Reading an antibody interface on DndE, edit by edit

Our target is the DNA sulfur modification protein DndE from Halomonas, possibly a single domain of it: MLTDRKFSLTKKTEDRLKRAKQASGQSINQLANENFFLSLEKNFKVRLENLERPTMGTIKLDKSTWLGECQVVVEVALKNLYPSASPDEAAILWALHVESGI

Our starting binder is an antibody Fv: VH: DVKLVESGGGLVKLGGSLKLSCAASGFTFNNYFMSWVRQTPEKRLELVATIFRNSSFKYHPDTMKGRFTISRDNAKNTLYLQMSSLKSEDTALYYCARYSSGKDLSFEYWGQGTTLTVSS VL: DVVMTQTPLSLPVSLGDPASISCRSSQSLVYDKGISLLHWYLQKPGQSPKLLIYKASNRASGVPDKFSGSGSGTDFTLKISRVEAEDQGVYFCSQFAQLNGTFGGGTKLEIK

The site is mostly helical. It takes in E34, F37 and L40, the stretch from C70 to N80, and the loop residues M1, G68 and E69. Target residues carry no prefix, while H: and L: mark the antibody's heavy and light chains, each numbered sequentially. All structures and effects here come from computation, and none is confirmed by experiment. We compare each mutant with the reference, meaning the best design so far.

We begin with L:Y31S in CDR-L1, where the tyrosine lies against M1, V72, E75 and V76 and hydrogen-bonds to E75. Predicted affinity decreases sharply. The mutant has no reliable placement on the target, so we cannot read new contacts. Serine keeps a hydroxyl, but probably lacks the reach to serve E75 and the bulk to cover the valines.

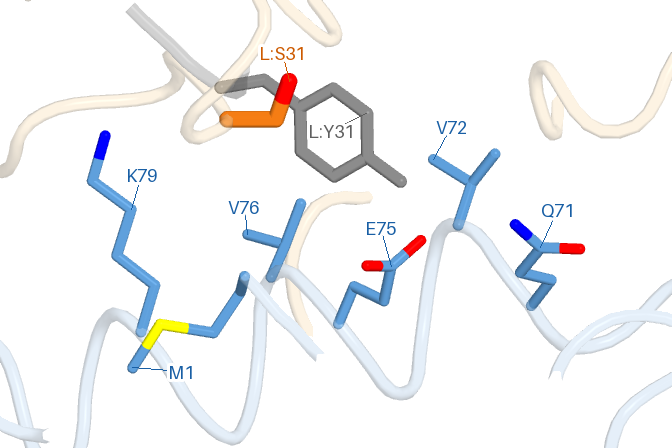
L:Y31S is shown with the old side chain in gray, the new one in orange and target residues in blue, including M1, V72, E75 and V76. These views use one predicted model apiece and draw its polar contacts as dashes; a bond that most other predictions lack is treated as absent in the text.

In CDR-H2, H:F52N replaces a ring that rests on F37 and V73. The modelled interaction gets stronger, and this becomes the reference. The asparagine hydrogen-bonds to E69, and both H:F33 and H:R53 now touch that glutamate. Meanwhile H:F57 gives up L40 and picks up V73. A compact amide seems to suit the acidic neighbor while leaving the greasy patch to H:F57.

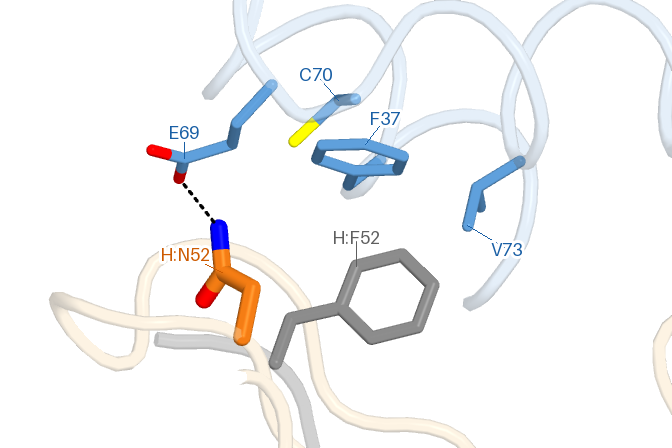
H:F52N is shown with F37, E69, C70 and V73.

H:N52K then trades that amide, with its hydrogen bond to E69, for a positive charge. The predicted effect is strongly negative, and the complex has no dependable arrangement. Lysine might seem a natural partner for glutamate, but its long, charged side chain may be hard to accommodate here.

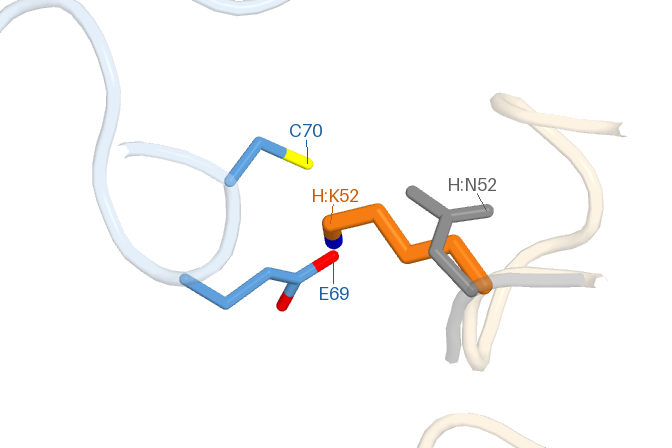
H:N52K is laid onto the earlier design's pose, beside E69 and C70.

Back in CDR-L1, L:D32F changes an aspartate that only grazes M1. Predicted affinity decreases. The ring does settle against M1, and H:S56 gains contact with E34, so the contacts do not explain the loss. Perhaps this position prefers a polar group.

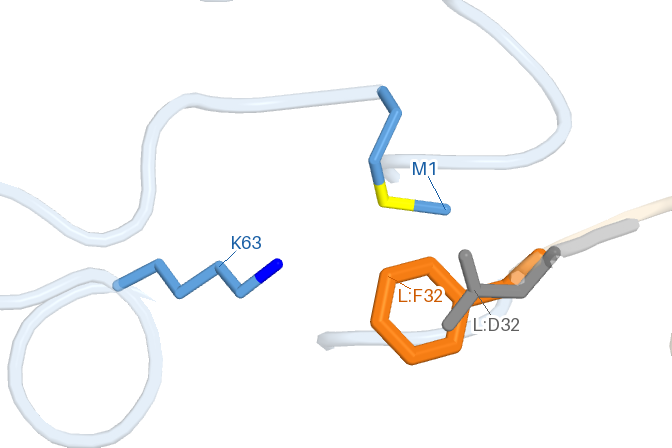
L:D32F is shown with M1 and K63.

H:F57T concerns the CDR-H2 ring that now covers F37 and V73. The modelled interaction gets much weaker. No binding geometry can be trusted for this mutant, and a short, branched threonine is probably too small to span that hydrophobic patch.

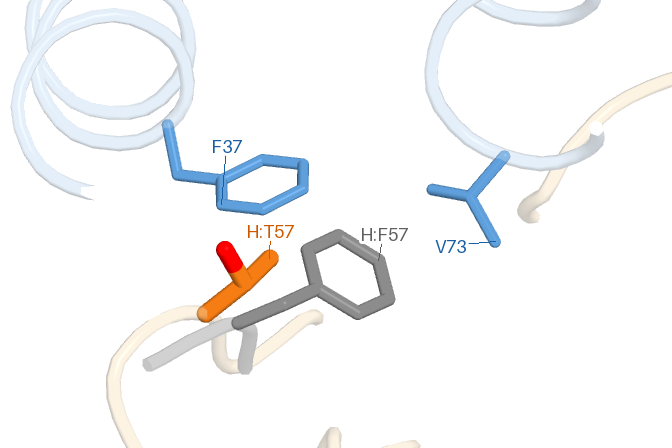
H:F57T is laid onto the earlier design's pose, beside F37 and V73.

We move to CDR-H3 for H:K103F, where the lysine brushes G68, Q71 and V72. Here the predicted effect is negative. The phenylalanine lies against E69, and H:S56 touches E34. A nonpolar ring is likely a poor companion for a carboxylate, and it gives up the lysine's ability to donate hydrogen bonds.

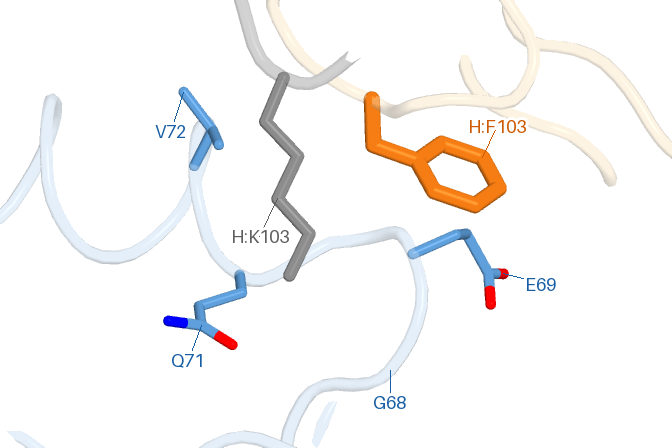
H:K103F is shown with G68, E69, Q71 and V72.

H:R53S, in CDR-H2, replaces an arginine that leans on E69 and forms a salt bridge with it. Predicted affinity increases greatly, and we carry the edit forward alongside H:F52N. The serine shows no persistent target contact in this comparison, while H:L105 regains contact with V73. Removing a bulky, flexible side chain may let the neighboring loops seat better. A salt bridge in a model is no guarantee of a net benefit.

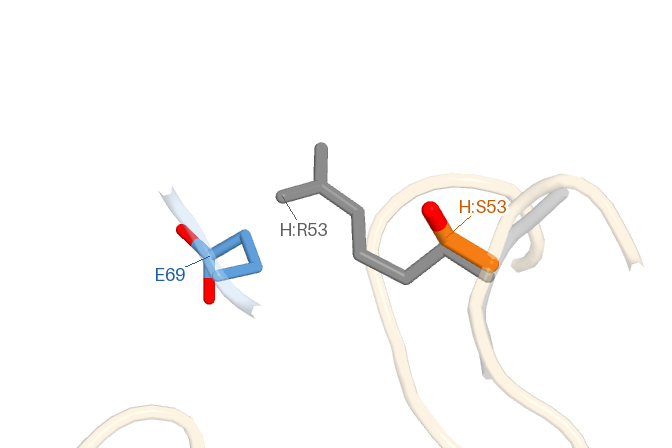
H:R53S is shown with E69.

L:A56G removes a methyl group in CDR-L2, from a residue with no lasting contact with DndE. The predicted effect is essentially neutral, and the reference stays. Glycine makes no steady contact either, as fits a position outside the interface.

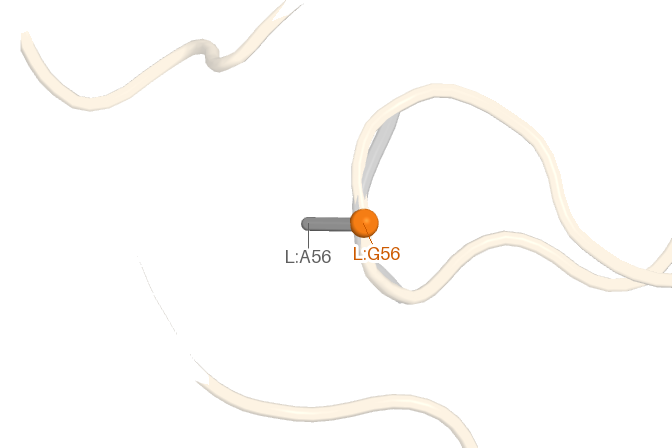
L:A56G is shown with no target residue close enough to draw.

H:F57Y adds a hydroxyl to the ring on F37 and V73. The modelled interaction gets stronger, so the tyrosine joins the reference. Its partners are the same, which leaves the gain unexplained. It does preserve the aromatic surface that threonine lacks, and the hydroxyl may sit more comfortably where the patch meets water.

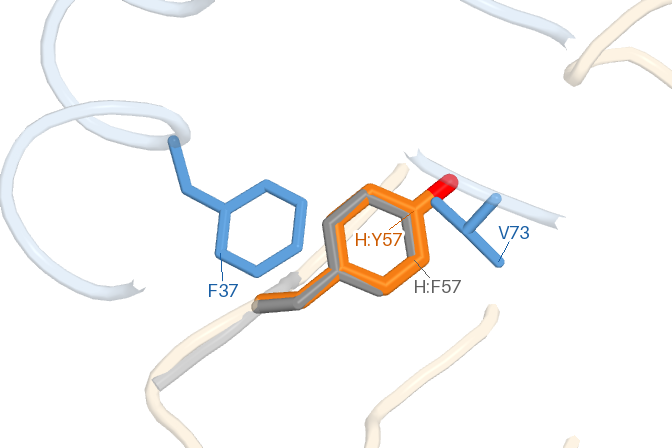
H:F57Y is shown with F37 and V73.

With H:L105G we strip the side chain from a CDR-H3 leucine that sits on V72 and V73. Predicted affinity decreases. Glycine holds neither valine, and H:K103 loses its contact with V72. The likely cost is lost hydrophobic burial, perhaps along with a floppier loop.

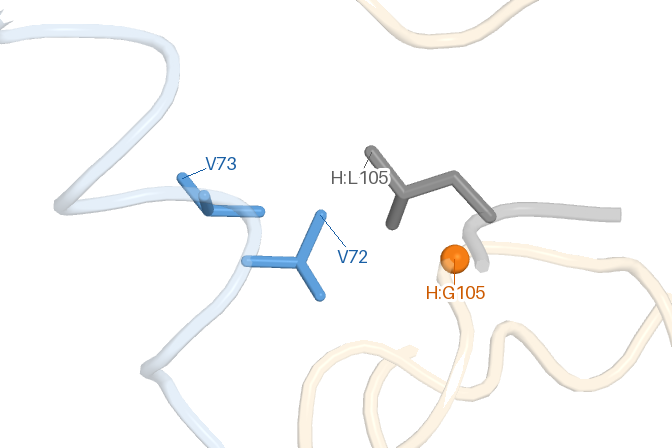
H:L105G is shown with V72 and V73.

L:L99F enlarges a CDR-L3 leucine nestled against V73 and V76. The predicted effect is negative, and large. The ring contacts L40 and A77 instead, leaving both valines. It apparently cannot occupy the leucine's space, so shape seems to matter here as much as hydrophobicity.

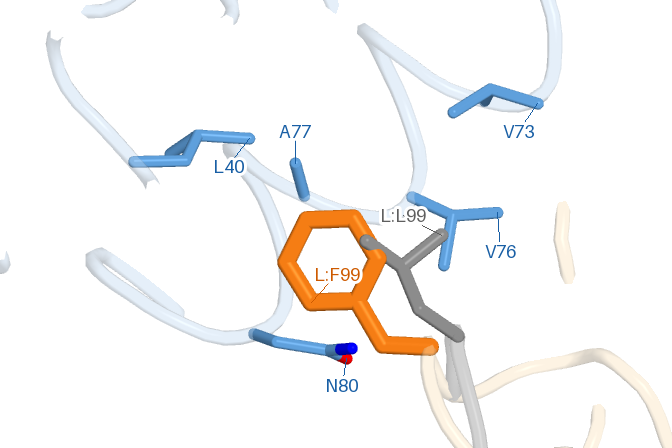
L:L99F is shown with L40, V73, V76, A77 and N80.

H:Y57R puts arginine in place of the tyrosine covering F37 and V73. The modelled interaction weakens greatly, and the prediction yields no credible docking. Arginine has ample length, but it brings a charge to a nonpolar surface. Taken with threonine, phenylalanine and tyrosine, this suggests that the position needs an aromatic ring.

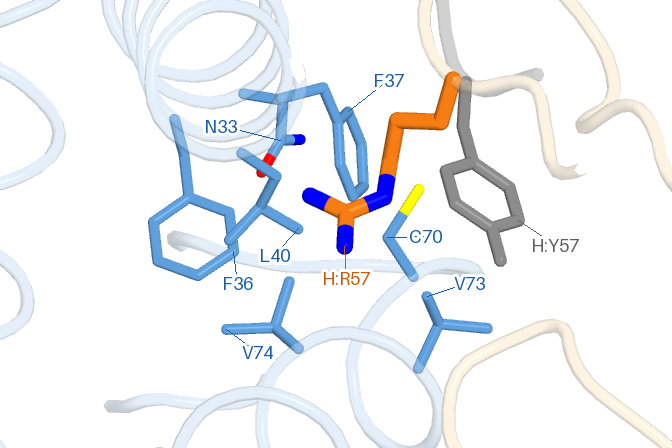
H:Y57R is laid onto the earlier design's pose, near target residues including F36, F37, L40 and V73.

In CDR-L3, L:F96I changes a phenylalanine that just skims V76. Predicted affinity goes down. Isoleucine touches V76 just as lightly, and H:K103 slips off V72. Direct contacts tell us little, though the ring may help support the surrounding loops.

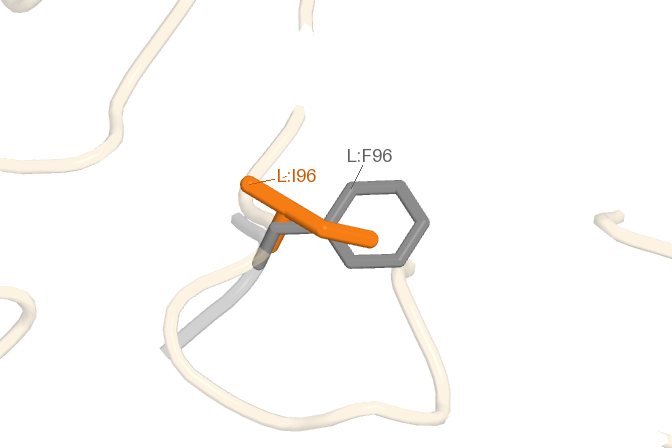
L:F96I is shown with no target residue near enough to draw.

L:Y31W revisits the tyrosine that spans M1, V72, E75 and V76 and hydrogen-bonds to E75. The predicted effect is negative. Tryptophan keeps V72 and E75 but loses M1, V76 and the hydrogen bond, and H:K103 loses V72. Since serine offers only a hydroxyl and tryptophan only a different ring system, the site seems to favor tyrosine's combination of the two.

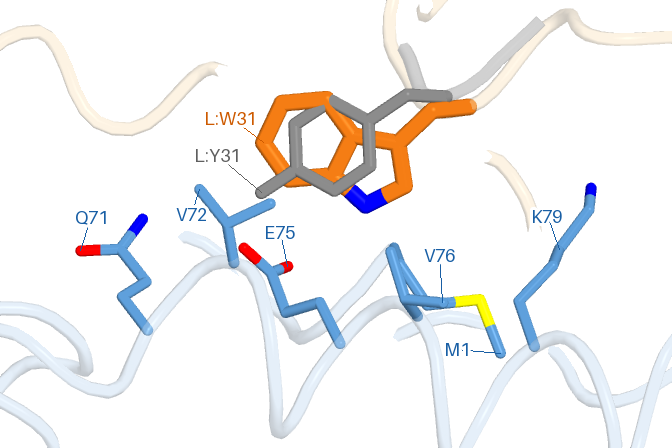
L:Y31W is shown with target residues including M1, V72, E75 and V76.

L:D32F now appears on the current reference, in which the aspartate rests against M1. This time the modelled interaction gets far weaker, with no convincing orientation for the complex. Phenylalanine is thus unfavorable in both backgrounds, though the contacts do not say why the penalty grows.

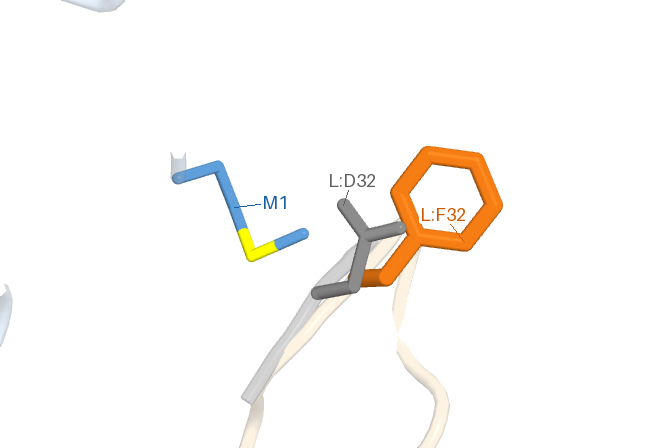
L:D32F is laid onto the earlier design's pose, beside M1.

L:D32Q swaps the same aspartate on M1 for a neutral amide. Predicted affinity is about unchanged, and we keep the reference. Glutamine still touches M1, which suggests that polarity matters here more than charge. H:K103 loses V72 in this mutant too, so that loss alone probably does not explain the earlier decreases.

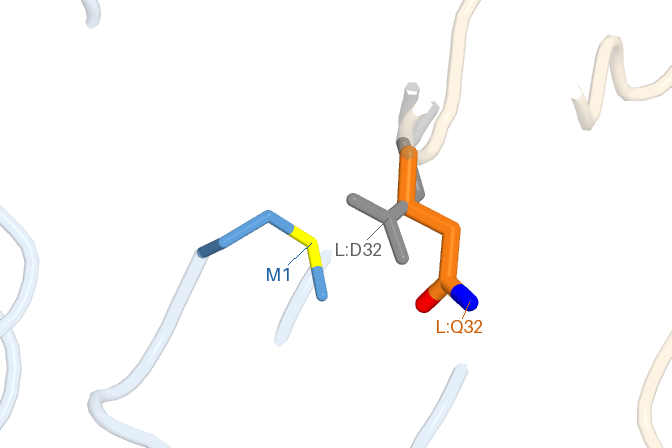
L:D32Q is shown with M1.

The best design overall carries H:F52N, H:R53S and H:F57Y: VH: DVKLVESGGGLVKLGGSLKLSCAASGFTFNNYFMSWVRQTPEKRLELVATINSNSSYKYHPDTMKGRFTISRDNAKNTLYLQMSSLKSEDTALYYCARYSSGKDLSFEYWGQGTTLTVSS VL: DVVMTQTPLSLPVSLGDPASISCRSSQSLVYDKGISLLHWYLQKPGQSPKLLIYKASNRASGVPDKFSGSGSGTDFTLKISRVEAEDQGVYFCSQFAQLNGTFGGGTKLEIK

Its predicted affinity is far higher than that of the starting design, and its interface is modelled with confidence. In this final model H:S53 hydrogen-bonds to E69 through both backbone and side chain. Those bonds are absent from the comparison that introduces it, so they are only a tentative explanation for its benefit.

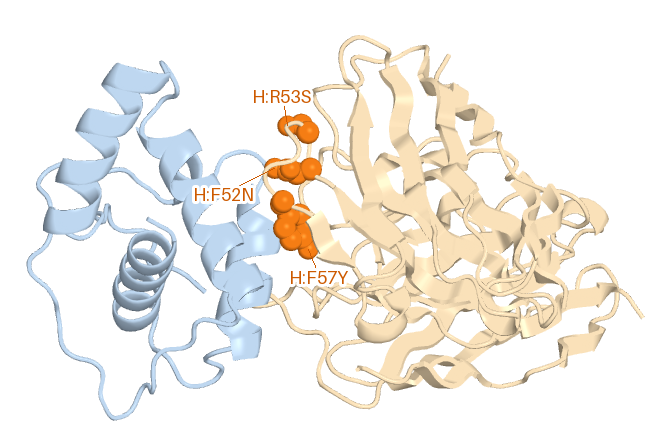
The whole final complex is shown with the target in pale blue, the binder in pale orange and the side chains that differ from the start as orange spheres.

So what does DndE want from a binder? The predictions favor close hydrophobic cover over V72, V73 and V76 and the neighboring F37. That means leucines at H:105 and L:99, an aromatic ring at H:57, preferably tyrosine, and a tyrosine at L:31 that also hydrogen-bonds to E75. Around E69 they favor small, neutral hydrogen-bonding groups, asparagine at H:52 and serine at H:53. They also favor keeping lysine at H:103, which reaches the backbone of G68 in the final model, phenylalanine at L:96 and a polar residue at L:32. They argue against long positive side chains at H:52, H:53 and H:57, against shrinking the residues that cover the valines, and against new phenylalanines at L:32, L:99 or H:103.